Side-chain replacements in a nanobody against a 2Fe-2S ferredoxin-type protein

The target was a 2Fe-2S ferredoxin-type domain-containing protein from Pseudomonadota.

Target sequence: MRSPPVADDNTAFTVKLAQSGQSIEVPAGGTILFSLLEAGIEVPFSCGHGICGTCETEVVEGRPDHRDFILTDEEKAENKTIMICCSRSRTDKLVLDI

Starting nanobody, numbered sequentially like the target: EVQLVESGGGLVQPGGSLRLSCAASGRIDNLINMGWYRQAPGKGRELVAGINAIIDSTGYADSVKGRFTISRDNAKNTLYLQMNSLRPEDTAVYYCAFLLLREDDGRYYYALYWGQGTLVTVSS

Predicted complex (target, then binder):
């Protein structure tokens, strides 16, 4: 590999929870799931594949930066769900159906 | 149950180094994230560095990139933070956190555990 080892591209972004209207900041270096849990948000489980699949969450607005090993390339391109345990956002704001 | 114990804090001069350790005991399974947070007096708690155990990657707050290195020893269930080129603004209580996916009685839940904190003071 010719690139240096890459820490995740960790620009901070905002997650808006569609059901409550609450906004949560996801810091550089953090994850959506951890940020939600730290804020005391109850995160519903998805029926998914393996540990990462339990964190699949519907995207209402915004474009995910997909970093999971669960979704196919086609599913990632659709931007309908995101694995909040490991994925981030390409947009400054991401609205999730929570 | 999981218990996290931080160590390695202390008083150090600017430009110095410290290595923090976070020893985890109890049942550690289905690990999702591990991280170091810090809280300076009068401020909120902020993420310093994290490891995502699912994708095996690390991330850092912009304020510490290039100076701090997060690492782990899975055999010992221990998380480390190597802090180099320390500055007075790094003064804080440092906390480790582990995020796990738990299953009890067929029911899944996310469990977030915090340590008690270790004080780092950077002062001349």
């Amino acid at each position: 590999m010719r690139s240096p080892p890459v820490a995740d591209d960790n620009t901070a972004f905002t997650v808006k929870l569609a059901q409550s209207g609450q906004s949560i900041e996801v810091p550089a270096g953090g994850t959506i799931l951890f940020s939600l849990l730290e804020a005391g948000i109850e995160v519903p489980f998805s029926c998914g594949h393996g540990i990462c699949g339990t964190c699949e969450t519907e995207v209402v607005e915004g474009r995910p930066d997909h970093r999971d090993f669960i979704l196919t390339d086609e599913e990632k391109a659709e931007n309908k769900t995101i694995m909040i345990c490991c994925s981030r956002s390409r947009t400054d704001k991401l609205v999730l159906d929570i | 149950e999981v218990q996290l114990v931080e160590s390695g804090g202390g008083l150090v001069q600017p430009g110095g180094s410290l290595r923090l350790s976070c020893a985890a005991s109890g049942r550690i399974d289905n690990l999702i994230n591990m991280g170091w947070y810090r809280q300076a007096p009068g401020k909120g708690r902020e993420l310093v560095a994290g490891i995502n155990a699912i994708i095996d990657s690390t991330g850092y707050a912009d304020s510490v990139k290039g100076r701090f290195t997060i690492s782990r020893d899975n055999a010992k269930n221990t998380l480390y933070l190597q802090m180099n080129s320390l500055r007075p603004e790094d003064t804080a209580v440092y906390y480790c956190a582990f995020l796990l996916l738990r299953e009890d009685d067929g029911r899944y839940y996310y469990a977030l555990y915090w340590g008690q904190g270790t004080l780092v003071t950077v002062s001349s």

All structures and outcomes were computed by structure prediction, and none was confirmed experimentally.

The first variant carried p.Asn52Thr and p.Leu112Ser and scored far below the starting binder, which served as the reference. Binder Asn52 had hydrogen-bonded to the backbone of target Cys85 and touched Cys86, while binder Leu112 lay against target Phe34. The shorter side chains may have fallen short of these partners, but the variant could not be placed reliably.

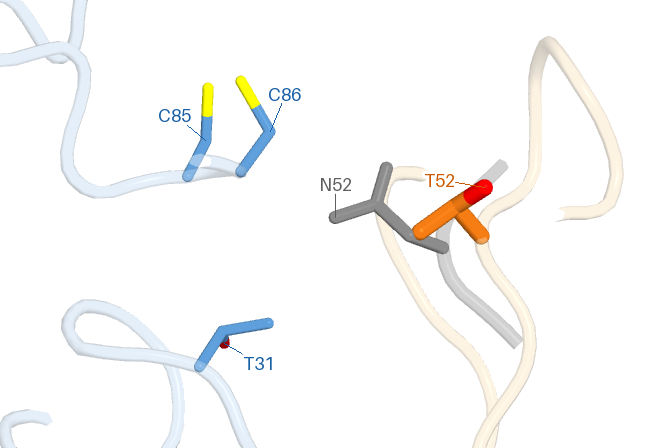
Replacement p.Asn52Thr is overlaid on the reference pose near target Thr31, Cys85 and Cys86, with the old side chain gray, the new one orange and target residues blue. Each close-up shows one of several predicted models, with close polar atoms joined by dashes; a bond that most other predictions lack is treated as absent in the text.

With p.Tyr108Val and p.Tyr110His, predicted binding was far weaker. Both binder tyrosines had contacted target Phe45, and Tyr110 also covered target Leu33, Leu37 and Val43. No dependable pose emerged, but a smaller, more polar histidine plausibly suited that hydrophobic patch poorly.

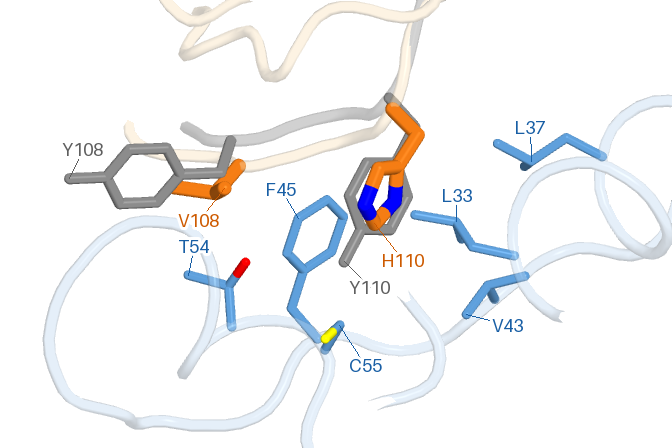
Replacements p.Tyr108Val and p.Tyr110His are overlaid near target Leu33, Leu37, Val43 and Phe45.

The combination of p.Ile32His, p.Leu99Met and p.Tyr108Phe was inferior by the score. Binder Met99 kept leucine's partners, target Leu33, Phe34 and Leu37, and binder Phe108 met target Phe45 and Cys47. Binder His32, however, gave up isoleucine's packing against target Leu33 and Ile51 and only grazed Cys85. Other contacts vanished too, including the hydrogen bond from binder Asn33 to target Thr31, and these losses may explain the decline.

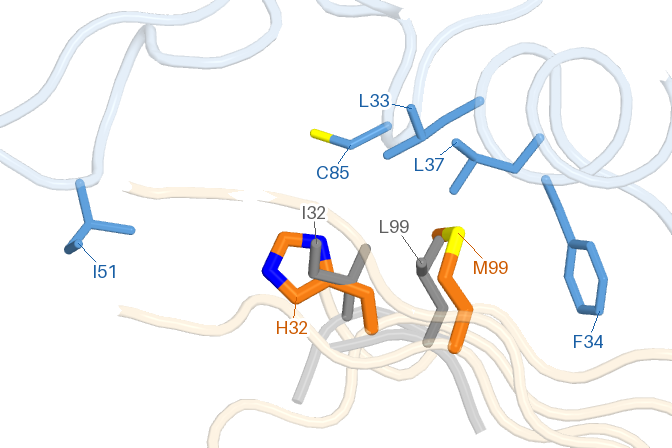
Replacements p.Leu99Met and p.Ile32His appear with target Leu33, Phe34, Leu37, Ile51 and Cys85.

A variant with p.Asn33Glu, p.Gly59Ala and p.Leu112Pro scored above the reference and took its place. Binder Glu33 kept the hydrogen bond to target Thr31 and the contact with Phe34, and now also packed against Thr31. The methyl group of binder Ala59 firmed up a faint contact with target Gly29, and binder Arg45 gained a salt bridge to target Glu38. These gains apparently outweighed reduced contact with target Phe34 at binder positions 97 and 112, though no single replacement could be credited.

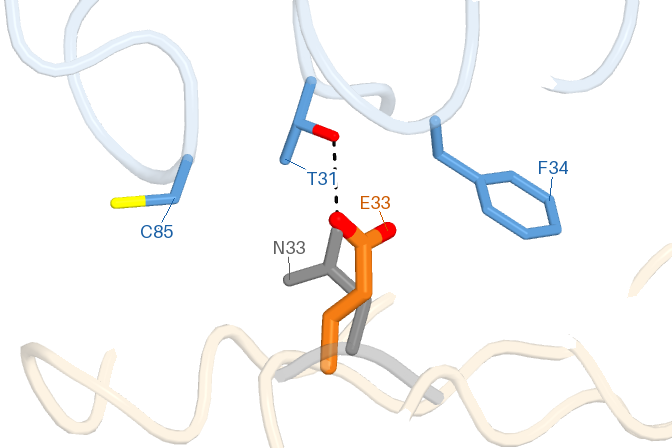
Replacement p.Asn33Glu appears with target Thr31, Phe34 and Cys85.

Adding p.Leu101Glu and p.Tyr109Met made predicted binding much weaker. Binder Leu101 had rested against target Phe45 and Ile51. Glutamate left Phe45 and hydrogen-bonded to target Ser46, Thr54 and the Ile51 backbone. Binder Met109 found no lasting partner, and binder Arg45 lost its salt bridge. New hydrogen bonds do not always repay the cost of taking a charge out of water, which may have been the problem here.

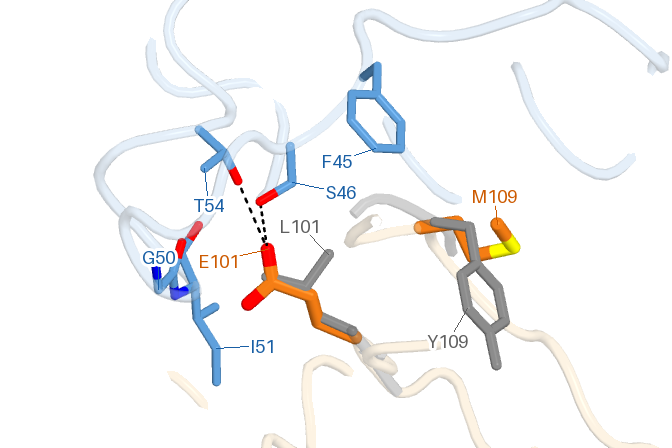
Replacements p.Leu101Glu and p.Tyr109Met appear with target Phe45, Ser46, Ile51 and Thr54.

The variant bearing p.Asn30Trp, p.Ile54Trp and p.Tyr108Ile was far inferior by the score. In the reference, binder Asn30 grazed target Ile51, binder Ile54 met target Ile51 and Cys85, and binder Tyr108 touched target Phe45 and Thr54 while hydrogen-bonding to the Gly50 backbone. Two bulky tryptophans may have crowded the site, although the new arrangement was too uncertain to tell.

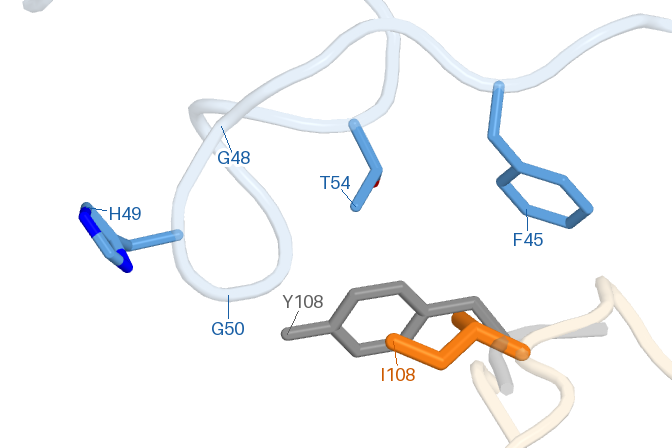
Replacement p.Tyr108Ile is overlaid near target Phe45, Gly50 and Thr54.

Together, p.Ile54Gly, p.Ile55Val and p.Tyr110Phe scored far below the reference and gave no trustworthy complex. Binder Ile55 had nestled against target Arg67, Phe69 and Cys86. Trimming both isoleucines probably removed useful nonpolar surface from CDR2, but the loss of the hydroxyl from binder Tyr110 could also have mattered.

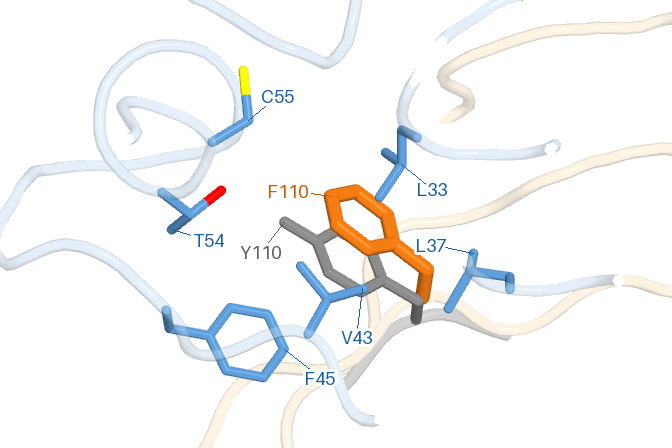
Replacement p.Tyr110Phe is overlaid near target Leu33, Leu37, Val43 and Phe45.

For p.Asn30Arg, p.Ile55Val and p.Leu99Phe, predicted binding was far weaker, and the pose was unresolved. Valine again shortened binder position 55, while a rigid ring may have fitted poorly where binder Leu99 had met Leu33, Phe34 and Leu37 on the target helix.

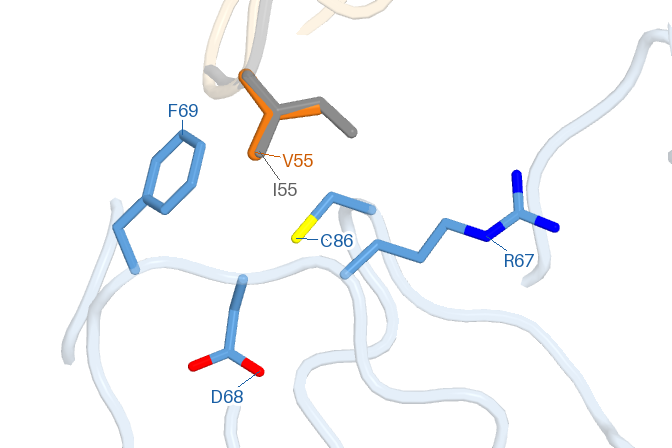
Replacement p.Ile55Val is overlaid near target Arg67, Phe69 and Cys86.

The pair p.Ala59Gln and p.Tyr108Ser proved far inferior by the score. Glutamine may have been too long for the close approach of binder Ala59 to target Gly29, and serine offered little to cover target Phe45. Without a reliable pose, neither idea could be checked.

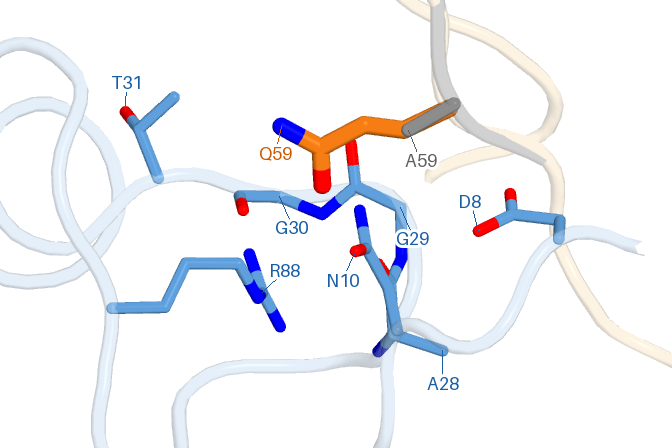
Replacement p.Ala59Gln is overlaid near target Asn10, Gly29 and Thr31.

Next, p.Gly50Lys, p.Asn52Met and p.Leu99Ile scored far below the reference, with no clear placement. Lysine put a long, charged chain where binder Gly50 had skimmed target Gly29, and methionine lacked the amide that bonded to the target Cys85 backbone. Isoleucine's different branching may also have disturbed the fit against the target helix.

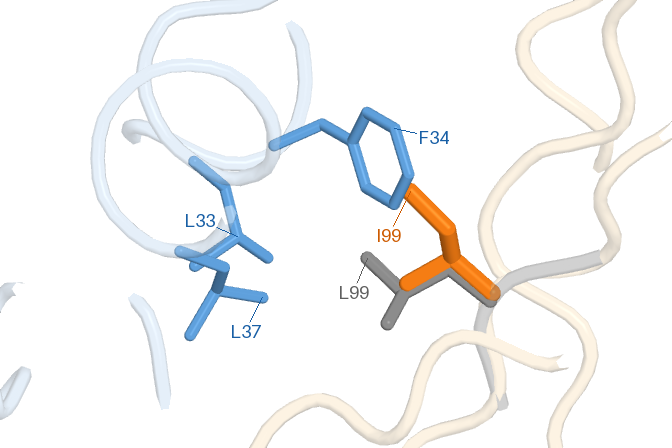
Replacement p.Leu99Ile is overlaid near target Leu33, Phe34 and Leu37.

After p.Asp29Ser, p.Glu33Asn and p.Arg102Glu, predicted binding was much weaker and the pose uncertain. Binder Asp29 and Arg102 had held no persistent target contacts, and asparagine at position 33 had bonded to target Thr31 in the starting design. The contacts therefore did not explain so large a drop.

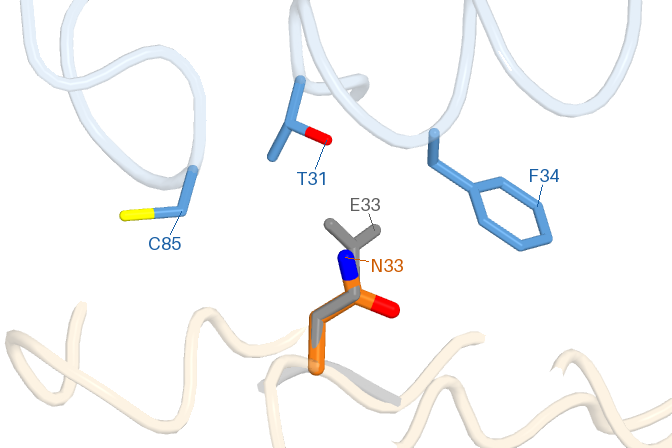
Replacement p.Glu33Asn is overlaid near target Thr31, Phe34 and Cys85.

A variant combining p.Glu33Gln, p.Thr58Arg and p.Leu101Phe was far inferior by the score and could not be positioned with confidence. It removed a negative charge beside target Thr31, added a positive one where binder Thr58 had no stable partner, and enlarged the side chain facing target Phe45 and Ile51. Either charge or bulk could have been responsible.

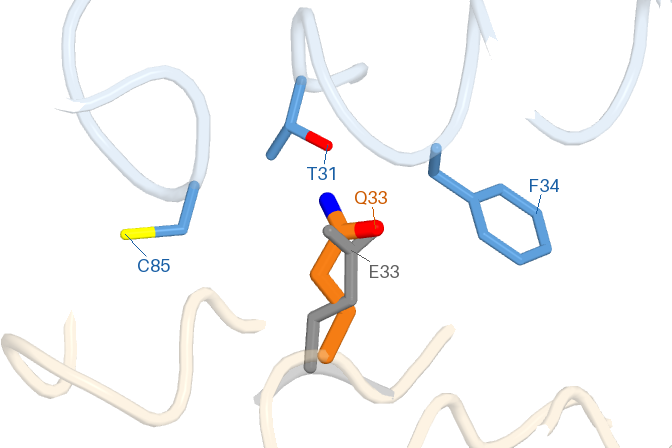
Replacement p.Glu33Gln is overlaid near target Thr31, Phe34 and Cys85.

With p.Leu101Tyr and p.Tyr108Leu, predicted binding was stronger, and this variant became the reference. Local contact actually thinned: binder Tyr101 only brushed target Phe45 and Ile51, while binder Leu108 kept target Phe45 but lost Thr54 and the Gly50 hydrogen bond. Elsewhere, binder Ile51 and Asp56 gained packing against target Pro4, and Asp56 formed a salt bridge with target Arg2. This hold on the target's N-terminal segment may account for the gain, although the contacts did not reveal how two CDR3 replacements brought it about.

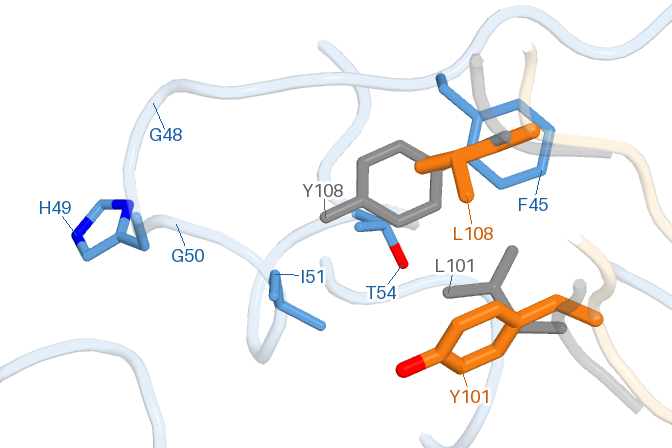
Replacements p.Leu101Tyr and p.Tyr108Leu appear with target Phe45, Gly50, Ile51 and Thr54.

On that background, p.Ile54Ser and p.Thr58Lys scored far below the reference and left the pose in doubt. In the new reference, binder Thr58 lay against target Pro4 and hydrogen-bonded to the backbone of Pro4, Pro5 and Ala7. A long lysine may have disrupted this pairing, while serine reduced the nonpolar surface offered to target Cys85.

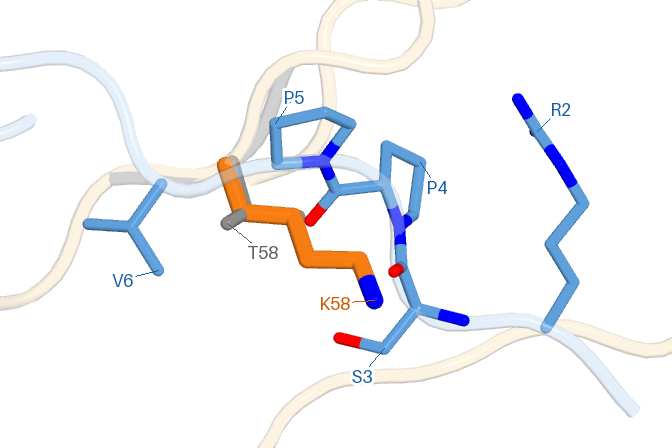
Replacement p.Thr58Lys is overlaid near target Arg2 through Val6.

The set p.Asp56Leu, p.Thr58Ile and p.Leu99Phe was far inferior by the score, with no credible pose. It removed the carboxylate that paired with target Arg2 and the hydroxyl beside target Pro4 and Pro5, probably loosening the N-terminal segment. Phenylalanine may also have crowded the target helix.

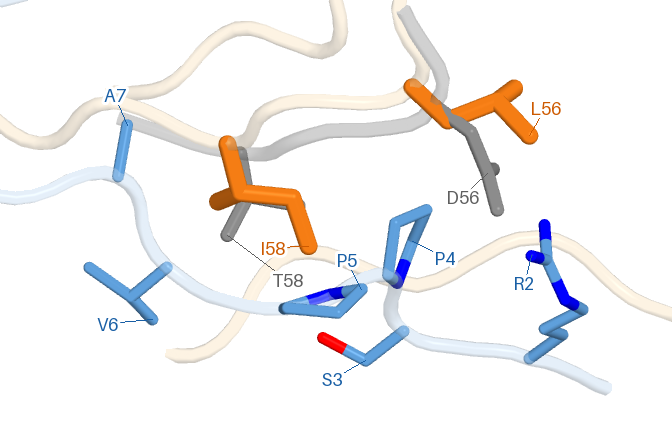
Replacements p.Asp56Leu and p.Thr58Ile are overlaid near target Arg2 through Ala7.

Introducing p.Ile32Val, p.Ala59Pro and p.Tyr109Leu left predicted binding far weaker. Binder Ile32 had contacted target Leu33, binder Ala59 had met target Gly29, and binder Tyr109 had only grazed target Phe45. Proline might have distorted the backbone next to binder Thr58, but the modelled complex was too uncertain to show this.

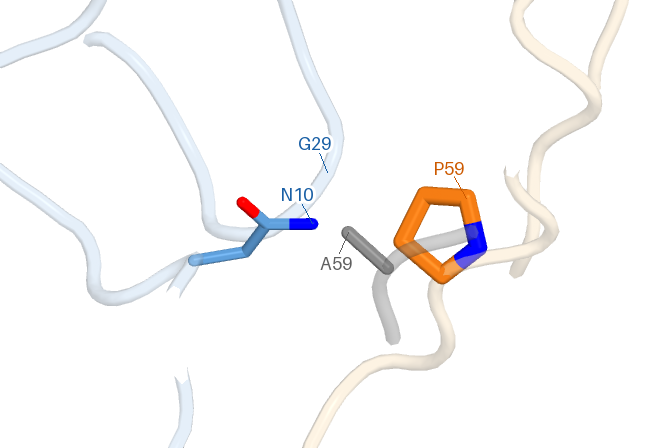
Replacement p.Ala59Pro appears with target Asn10 and Gly29.

The adjacent replacements p.Ile51Pro and p.Asn52Ser scored far below the reference and yielded no settled pose. Proline may have bent CDR2 where binder Ile51 had met target Pro4, and serine may have been too short to bond to the target Cys85 backbone.

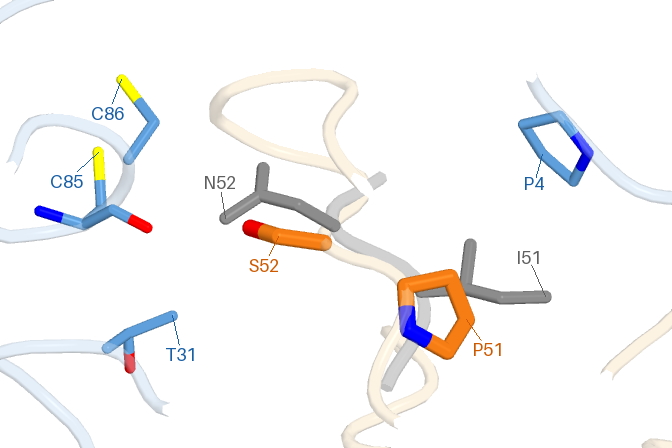
Replacements p.Ile51Pro and p.Asn52Ser are overlaid near target Pro4, Thr31, Cys85 and Cys86.

With p.Asp56Gly, p.Ser57Arg and p.Leu108Tyr, the binder was far inferior by the score and its placement unreliable. Glycine could not keep the salt bridge to target Arg2, and arginine added bulk and charge where binder Ser57 had lightly touched target Pro4, Pro5 and Ala7. Since earlier references had accommodated Tyr108, the CDR2 replacements seemed the likelier cause.

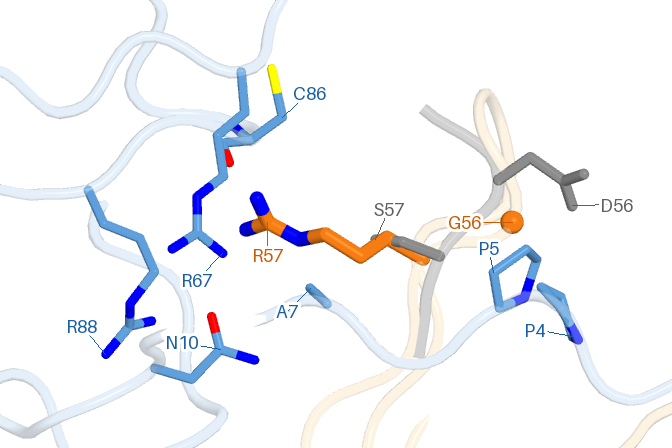
Replacements p.Asp56Gly and p.Ser57Arg are overlaid near target Pro4, Pro5, Ala7 and Arg67.

Pairing p.Glu33Pro with p.Thr58Ser gave much weaker predicted binding and no well-defined complex. Proline's side chain could not reproduce the hydrogen bond to target Thr31. Serine kept threonine's hydroxyl but lacked its methyl group, which may have helped the packing against target Pro4.

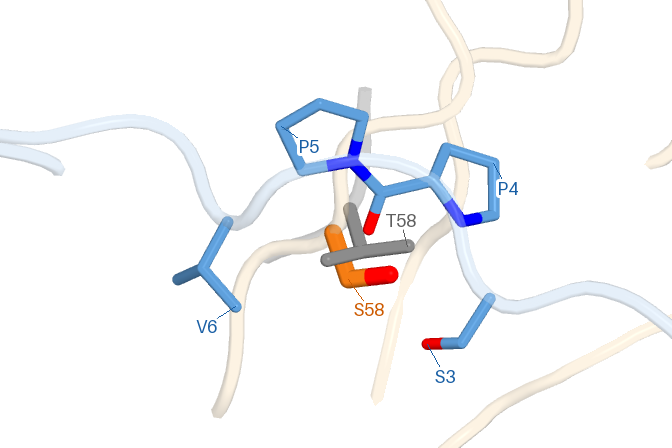
Replacement p.Thr58Ser is overlaid near target Ser3 through Val6.

The best design overall carried p.Asn33Glu, p.Gly59Ala, p.Leu101Tyr, p.Tyr108Leu and p.Leu112Pro. It scored far above the starting nanobody, and its interface was predicted with confidence.

Final sequence: EVQLVESGGGLVQPGGSLRLSCAASGRIDNLIEMGWYRQAPGKGRELVAGINAIIDSTAYADSVKGRFTISRDNAKNTLYLQMNSLRPEDTAVYYCAFLLYREDDGRLYYAPYWGQGTLVTVSS

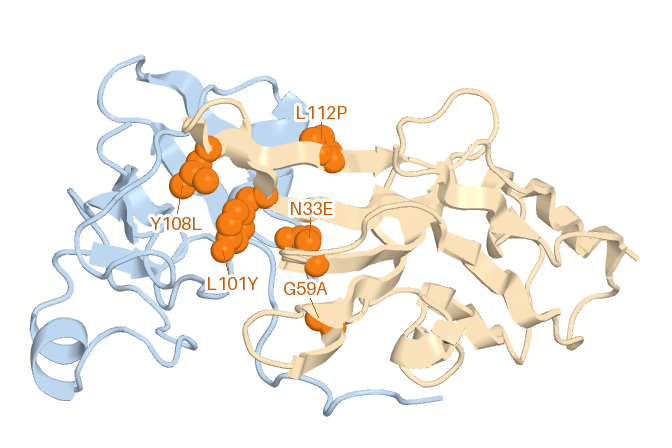
The whole final complex is shown with the target pale blue, the binder pale orange and the side chains that differ from the start as orange spheres.

The predictions favored a binder that covered the target's helix and nearby Phe45 with hydrophobic side chains. Aliphatic Ile32, Leu99 and Leu108 and aromatic Tyr37, Tyr110 and Trp114 of the binder did this, while its Ile54 and Ile55 covered target Cys85, Cys86, Arg67 and Phe69. Around that core they favored matched polar groups: binder Glu33 at target Thr31, binder Asn52 at the target Cys85 backbone, and binder Arg45 at target Glu38. The target's N-terminal segment was held by the binder's nonpolar Ile51, acidic Asp56 and hydrogen-bonding Thr58, helped by framework residues including Tyr60 and Ile70 through Arg72. Small side chains at binder positions 50 and 59 appeared to suit the approach to target Gly29.

Because every variant combined replacements, the preferences at single positions remained inferences. With that caution, the predictions favored keeping binder Asn52, Asp56 and Thr58, and avoiding shorter side chains at 54 and 55, bulky ones at 50 and 59, a ring at 99, a negative charge at 101 and proline in CDR2.